# Editing a nanobody against a bacterial cupin

The target is a bacterial protein, or one domain of a protein, from the cupin family, which is known for its small β-barrel fold. The binder is a 119-residue nanobody.

Target sequence: MALSFADCAADPRESGMNEHDFEKQLKADGFQEIEHQKLDPRPGSKGRHRHHFEIRGLVISGTFVVRQSGEPVAYRSGQVFSVAEGELHDEWIEAEGAQVLVGRKFSEGRP

Starting nanobody: QVQLVESGGGLVQAGGTLKLSCAASGSISSFNFMAWYRQAPGKQRELVASIGSQGYTYYADSVKGRFTISKDNAENTLYLRMNSLKPEDTAVYYCKALVYSGGDYYTYWGQGTQVTVSS

Modelled complex:
């Protein structure tokens, strides 16, 4: 096996996480719910919102944009985003759509 | 208010098959997410399988290849077909729905159905 080759020859855009490792991370961090989502383009948002669970998402393909307290941040394949429980945020999906793997972590007692 | 009612549980021999049903009081085509969870005595409730609005599925490693989640929008029913059952699958199985409405997500749970797998 070419360990040094694999480390050195990584795709320039491949700085993020794969699905398998992301799922392991979710389970290790106490995320209870996992969902595969395919999201159609949605260039406009209806406004800021919040939810009573923490979200961690891995973008598998396409572009998912999140705005939290500052400027919007675009997430692409291999990149991970997080939204805290109750955190006010906004989101939209660029023209190519997106596929994401989403984990949800609910507060004690599962609402 | 959404109501979810599970059925199809029971006692079954190891290696057997059961099919669980979860009848919903509303149109499940409008639900963002549905799932089966289970809880064994003395353990925390755990996700078994989930299905999203677009039909994409997820399975826990412990059941992958043995269980199949599906839904029938015309019957407003979520299903879990469980093959090759093991004693370790013994648990109360719960149906869950997550519904986005009015800018928020709402969680609905069924009352559960007991599955007991004997050796």
């Amino acid at each position: 096996m070419a360990l040094s080759f694999a480390d050195c020859a990584a795709d320039p855009r491949e700085s993020g996480m794969n699905e398998h490792d992301f799922e392991k991370q979710l389970k290790a961090d106490g995320f209870q719910e996992i969902e595969h989502q395919k999201l159609d383009p949605r260039p406009g948002s209806k406004g800021r919102h919040r939810h009573h669970f923490e979200i961690r998402g891995l973008v598998i393909s396409g572009t998912f944009v999140v705005r939290q307290s500052g400027e919007p941040v675009a997430y692409r394949s291999g990149q991970v985003f997080s939204v805290a429980e109750g955190e006010l945020h906004d989101e939209w999906i660029e023209a190519e759509g997106a596929q994401v793997l989403v984990g949800r972590k609910f507060s004690e007692g599962r609402p | 208010q959404v109501q979810l009612v599970e059925s199809g549980g029971g006692l079954v021999q190891a290696g057997g098959t059961l099919k669980l049903s979860c009848a919903a009081s509303g149109s499940i085509s409008s639900f963002n997410f549905m799932a089966w969870y289970r809880q064994a005595p003395g353990k925390q409730r755990e996700l078994v399988a989930s299905i999203g609005s677009q039909g994409y599925t997820y399975y826990a490693d412990s059941v992958k290849g043995r269980f199949t989640i599906s839904k029938d929008n015309a019957e407003n029913t979520l299903y879990l077909r469980m093959n090759s059952l093991k004693p370790e699958d013994t648990a109360v199985y719960y149906c869950k729905a997550l519904v986005y409405s009015g800018g928020d997500y709402y969680t609905y749970w069924g009352q559960g159905t007991q599955v007991t797998v004997s050796s």

The site includes the target's Glu33, the strand from Glu35 to Lys38, a histidine-rich loop from Arg48 to Phe53, and nearby Arg104. Residues are numbered sequentially along each chain, not by an antibody scheme. All structures and binding effects here are computed by a model rather than measured. Each step edits the nanobody and is compared with the incumbent, the best design so far.

## The tyrosines of CDR2 and CDR3

Step 1, Y58S/Y105E, is predicted to bind worse than the starting design. In CDR2, Tyr58 packs against the target's Ile34, whereas serine only grazes Ile34 and Glu23. In CDR3, Tyr105 lies against the target's His51 and Phe53, and glutamate keeps only Phe53. Both edits replace an aromatic ring with a smaller polar group, so lost packing is a plausible cause.

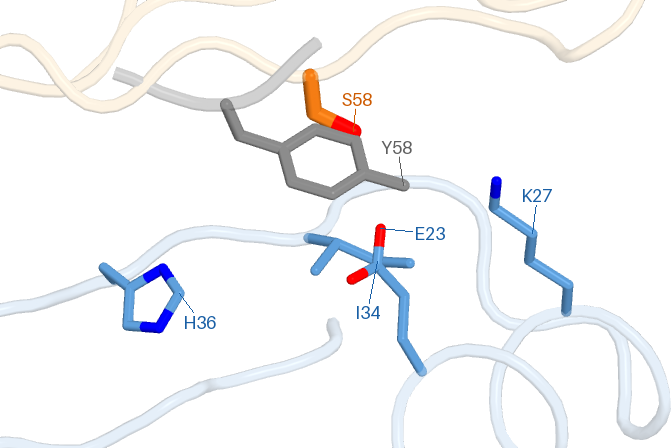
Y58S, with the old side chain in gray, the new one in orange, and target residues Glu23, Lys27, Ile34 and His36 in blue. The close-ups each come from a single predicted structure, whose polar contacts are dashed; the text follows the consensus of the predictions, so the two can differ.

Step 2 combines Y105E/T107D, and predicted binding is far worse. The model cannot place the variant with confidence, so its contacts are unknown. The edits remove the Tyr105 ring and acidify a second CDR3 position, where threonine only brushes the target's Phe106 and Pro111. Their separate effects cannot be resolved.

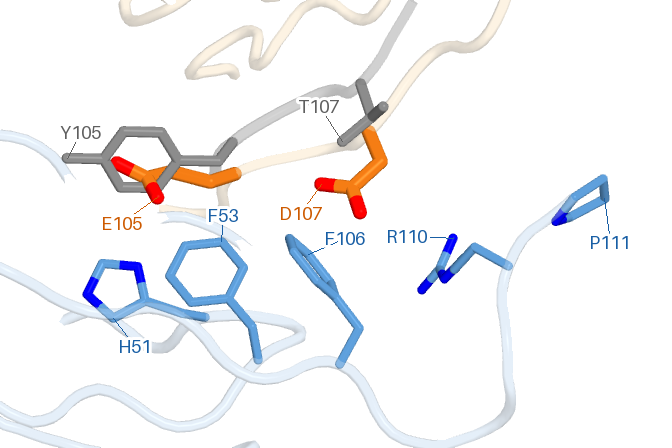
Y105E/T107D with the target's His51, Phe53, Phe106 and Pro111.

## Around the target's acidic strand

For step 3, F33N/D104Q, the prediction is much worse binding. The binder's Phe33, in CDR1, rests on the target's Glu33 and Glu35; asparagine reaches only Glu35, and the pose shifts. In CDR3, Asp104 has a marginal contact with the target's Arg50, while glutamine has no consistent partner. Reduced nonpolar surface and the loss of a charge complementary to arginine may both matter.

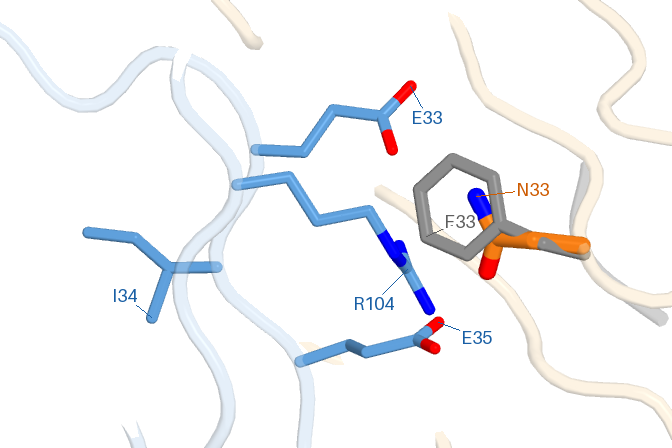
F33N beside the target's Glu33, Ile34, Glu35 and Arg104.

F33Y/K96E, step 4, is expected to bind far worse. Lys96, at the base of CDR3, packs against the target's Glu33 and forms a salt bridge with it. Glutamate would turn that attraction into repulsion, while tyrosine adds a hydroxyl to the CDR1 ring near the same residue. No reliable pose emerges to confirm either effect.

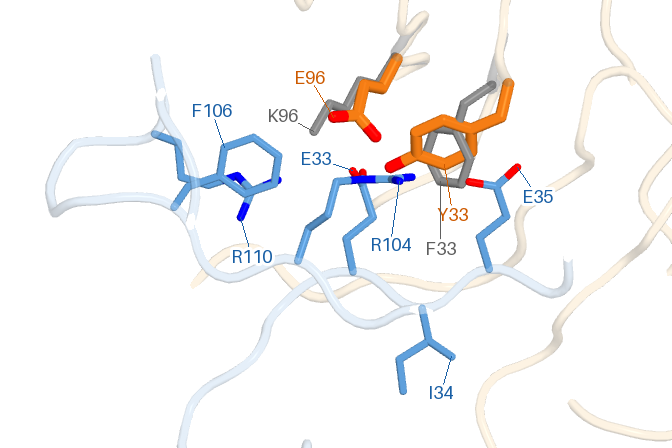
F33Y/K96E laid onto the incumbent's pose, with the target's Glu33, Glu35 and Arg104.

Step 5 introduces F33W/Q54E and is predicted to bind much worse. Tryptophan may be too bulky for the space that Phe33 occupies over the target's two glutamates. In CDR2, Gln54 only skims the target's Lys38. Glutamate could in principle pair with that lysine, but the model finds no dependable complex.

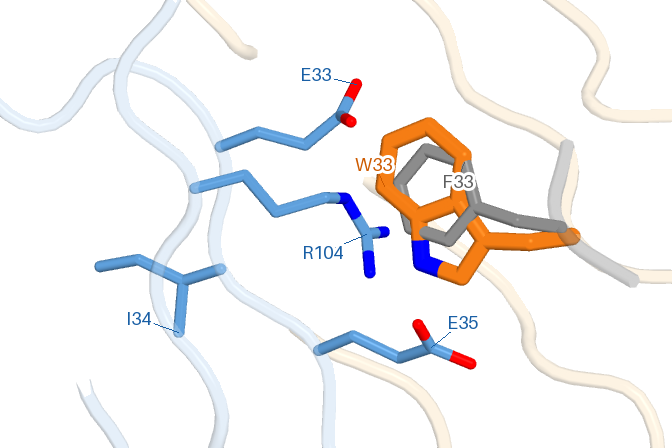
F33W laid onto the incumbent's pose, near the target's Glu33, Glu35 and Arg104.

With Y56E/G103K/Y105R in step 6, modelled binding is again far worse, and the placement is uncertain. Tyr56 in CDR2 gives up a ring that packs against the target's His36 and Lys38. The other two edits put positive charges into CDR3, where Gly103 lies near the target's His49 and Arg50 and Tyr105 meets His51. Repulsion from Arg50 could compound the loss of both rings.

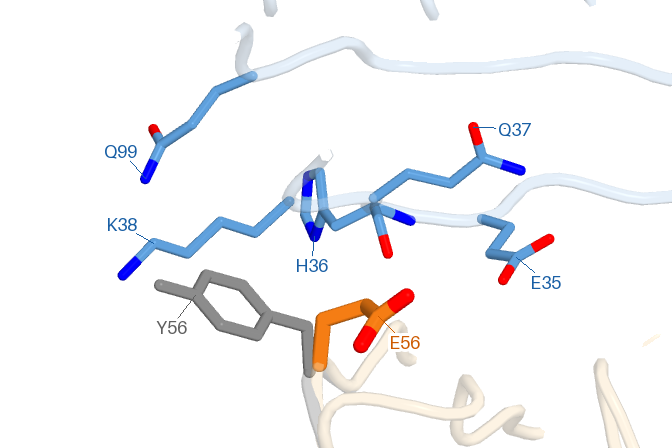
Y56E laid onto the incumbent's pose, by the target's Glu35, His36, Gln37 and Lys38.

Step 7, S50P/T57P/K96S, is predicted to bind far worse. In CDR2, Ser50 hydrogen-bonds to the backbone of the target's Ile34, and the Thr57 backbone bonds to the target's His36. Proline has neither a hydroxyl nor an amide hydrogen, and two prolines could distort this hairpin. Serine at 96 also cannot supply the salt bridge to Glu33. The variant has no trustworthy pose.

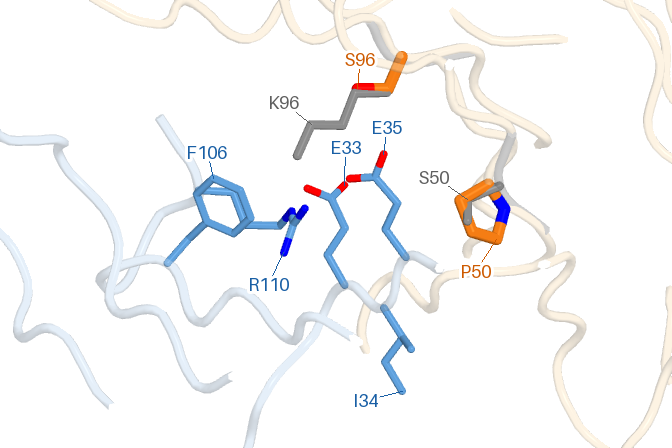
K96S/S50P laid onto the incumbent's pose, with the target's Glu33, Ile34 and Glu35.

The pair F33I/Y56V in step 8 is computed to bind much worse. Both edits exchange rings for branched aliphatic side chains, one over the target's Glu33 and Glu35, the other against His36 and Lys38. The complex is too uncertain to show which exchange matters.

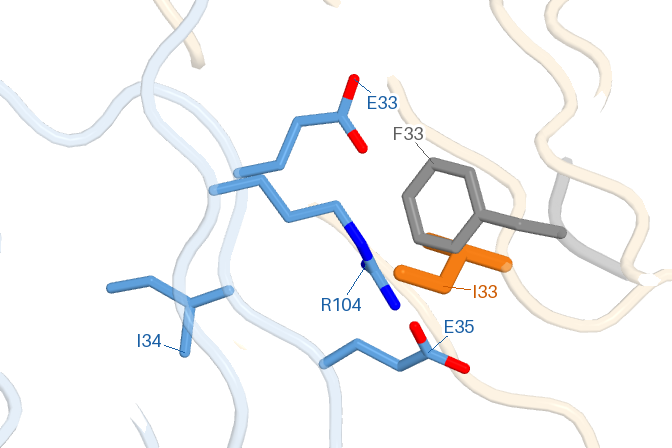
F33I with the target's Glu33, Ile34, Glu35 and Arg104.

Step 9, F33I/Y58V/Y105S, is predicted to bind better and becomes the incumbent. The binder's Ile33 retains the target's Glu33 and Glu35 and also reaches Arg104. Val58 keeps the packing on Ile34 that serine largely lost in step 1. Ser105 stays against the target's Phe53 and hydrogen-bonds to His52.

Unedited residues gain contacts too: Tyr56 with the target's Leu101, Leu98 with Phe53, and Tyr100 with His51. The smaller side chains may let the surfaces settle together, although no single edit can be credited. Isoleucine at 33 is evidently tolerated here, which casts suspicion on Y56V in step 8.

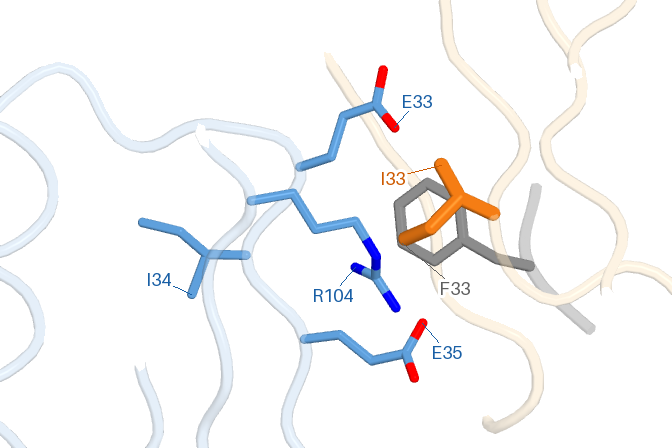
F33I among the target's Glu33, Ile34, Glu35 and Arg104.

## CDR3 and the histidine-rich loop

In step 10, K96R/S105V is predicted to bind far worse than the new incumbent. Arginine preserves the positive charge facing the target's Glu33 but differs from lysine in reach and shape. Valine lacks the hydroxyl with which Ser105 bonds to His52. Either change could be responsible, and the pose is too uncertain to decide.

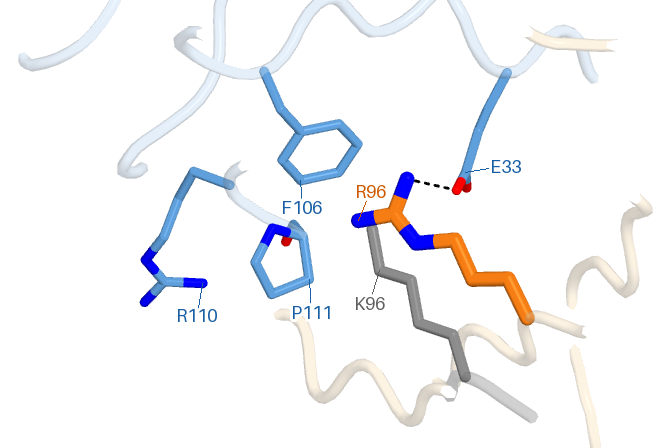
K96R near the target's Glu33, Phe106, Arg110 and Pro111.

Much worse binding is also expected from step 11, K96Y/T107S. Tyrosine cannot form the salt bridge to the target's Glu33. In the incumbent, Thr107 hydrogen-bonds to the target's His52, and serine keeps the necessary hydroxyl. The lysine replacement therefore seems the likelier cause, although no reliable complex is available to check.

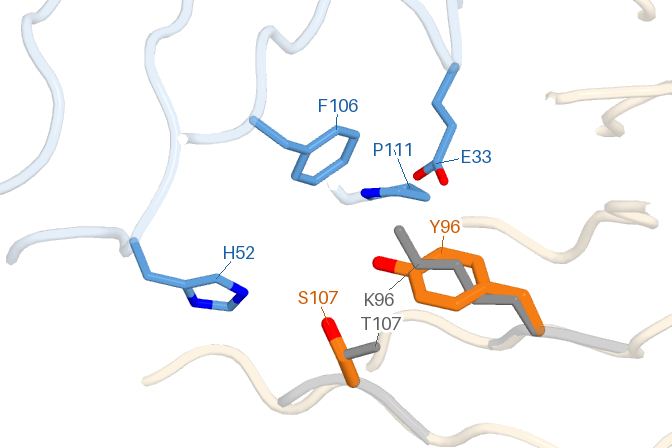
K96Y/T107S laid onto the incumbent's pose, with the target's Glu33, His52 and Phe106.

Step 12 makes G103T/T107D, which is predicted to bind better, and both edits are carried forward. Where glycine only brushed the target's loop, Thr103 packs against His49 and forms a backbone-to-backbone hydrogen bond with Arg50. Asp107 maintains the hydrogen bond to His52 and now packs against it as well.

Between them, the binder's Asp104 gains a salt bridge to Arg50. Ser105 leaves Phe53 but extends its hydrogen bonding with His52, involving the backbone of both residues. CDR3 thus appears to align more closely with the loop. T107D was also part of step 2, so its value probably depends on its neighbors.

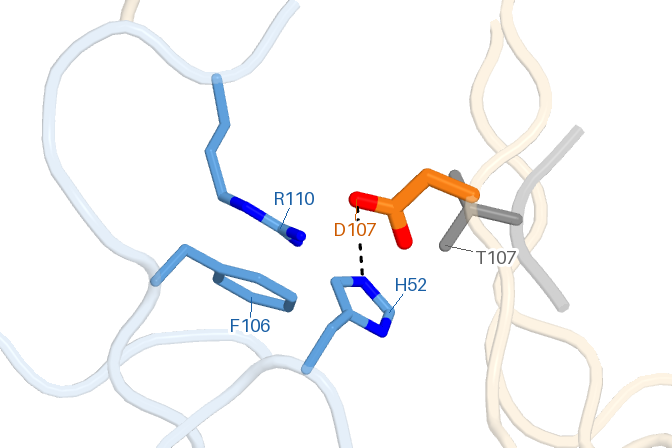
T107D beside the target's His52, Phe106 and Arg110.

Y100E/D107V, in step 13, makes predicted binding far worse. Tyr100 packs against the target's His51 and Phe53 and hydrogen-bonds to Arg104; glutamate trades all this for a salt bridge to Lys46. Val107 loses His52 and only grazes Phe106 and Pro111. The binder's Asp104 switches from Arg50 to His52, and Ser105 loses much of its bonding to that histidine. The new charge pair apparently cannot offset the disrupted fit.

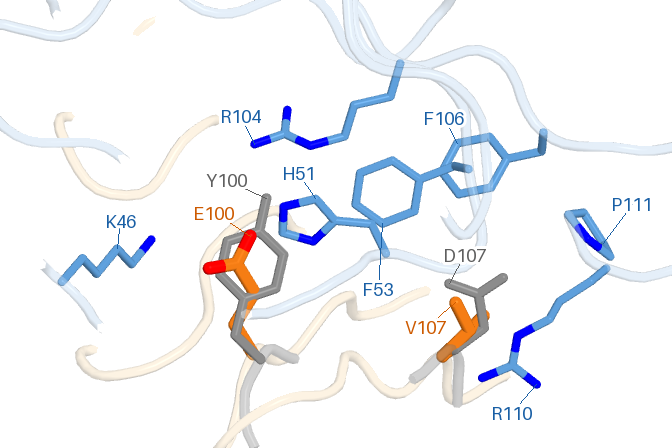
Y100E/D107V with the target's Lys46, His51, Phe53, Arg104 and Phe106.

Step 14, S50V/S105D, is modelled to bind much worse and yields no dependable pose. Ser50 now packs against the target's Glu33, where valine would add nonpolar bulk beside a charge. Aspartate at 105 replaces a hydroxyl that can donate or accept hydrogen bonds with a carboxylate that only accepts them. It might disturb the pairing with His52, and it adds charge between the binder's Asp104 and Asp107.

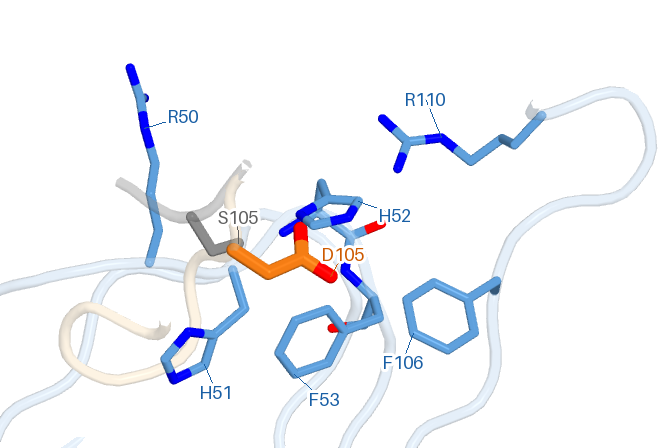
S105D laid onto the incumbent's pose, near the target's Arg50, His51, His52 and Phe53.

## CDR1 and its partners across the interface

For I33V/V58A in step 15, the model predicts far worse binding. The binder's Ile33 contacts the target's Glu33, Glu35 and Arg104, and Val58 contacts Ile34. Neither shortened side chain holds a consistent contact, and the nanobody docks differently. At least one of these positions seems to need the bulk it has.

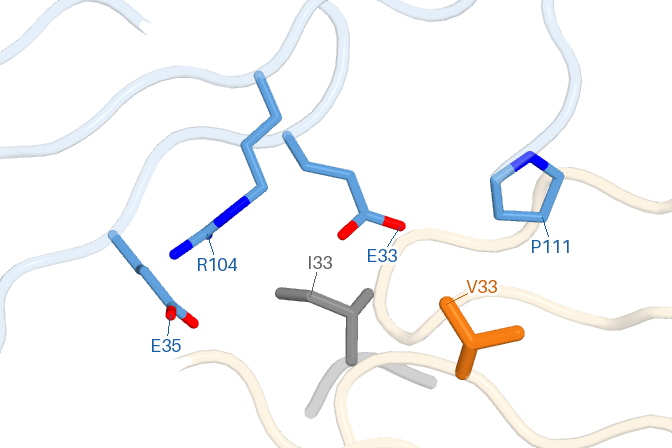
I33V with the target's Glu33, Glu35, Arg104 and Pro111.

Step 16, I33Y/Q54W/K96N, is predicted to bind far worse. It puts a ring back in CDR1 and replaces Gln54, now hydrogen-bonded to the backbone of the target's Lys38, with a bulky indole. Asparagine at 96 removes the salt bridge to Glu33. With the placement unresolved, crowding and lost polar bonds both remain possible explanations.

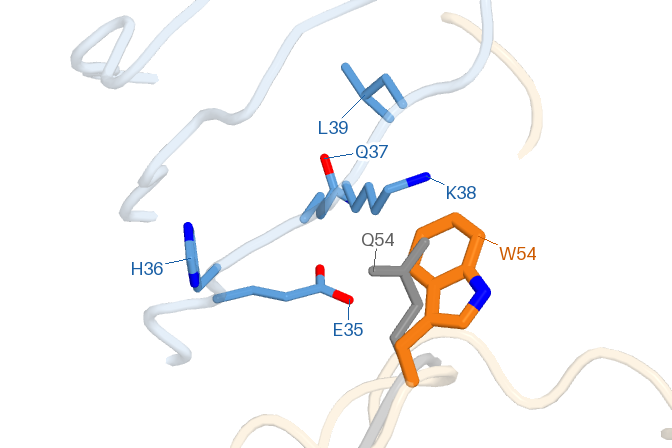
Q54W laid onto the incumbent's pose, along the target's Glu35 to Leu39.

I33W/D107Y, step 17, is expected to bind much worse. Large rings replace both the isoleucine against the target's glutamates and the aspartate bonded to His52. Steric crowding is plausible, but the model offers no firm pose in which to examine it.

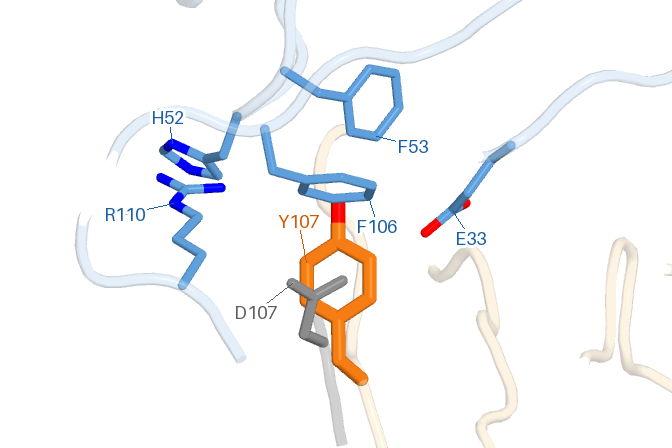
D107Y near the target's Glu33, His52, Phe53 and Phe106.

## The complex as a whole

The best design is the incumbent from step 12, carrying F33I/Y58V/G103T/Y105S/T107D. It is predicted to bind far better than the starting nanobody, and its interface is modelled with confidence.

Final nanobody: QVQLVESGGGLVQAGGTLKLSCAASGSISSFNIMAWYRQAPGKQRELVASIGSQGYTVYADSVKGRFTISKDNAENTLYLRMNSLKPEDTAVYYCKALVYSGTDSYDYWGQGTQVTVSS

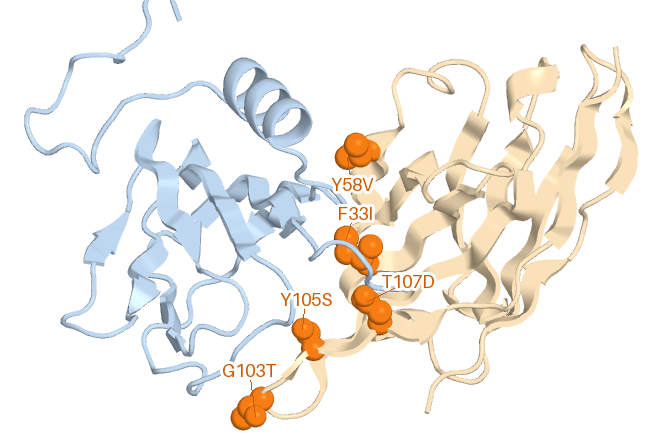
The final complex, with the target in pale blue, the binder in pale orange, and side chains that differ from the start as orange spheres.

## What the target asks of a binder

At the target's Glu33, the predictions favor lysine at binder position 96, supported by a hydrogen bond from framework Tyr37 and packing from Ser50. Every variant that replaces Lys96 is predicted to bind far worse, even with arginine, although each also carries other edits.

Along the adjoining strand, they favor medium-sized branched side chains: isoleucine at 33 against the target's Glu33, Glu35 and Arg104, and valine at 58 against Ile34. Tyr56 covers Ile34 to His36 and Leu101, while the binder's Ser53 and Gln54 hydrogen-bond to Glu35 and the Lys38 backbone.

At the histidine-rich loop, the favored CDR3 combines packing with polar pairing. The binder's Leu98 and Tyr100 meet the target's Phe53 and Arg104. Thr103 and Asp104 engage Arg50, and Ser105 and Asp107 bond to His52.

The predictions argue against tyrosine or tryptophan at 33, shrinking Ile33 and Val58 further, prolines in CDR2, removing the rings at 56 or 100, and charged or purely nonpolar replacements for Ser105. Since every step combines edits, these preferences are best read as features of the whole arrangement.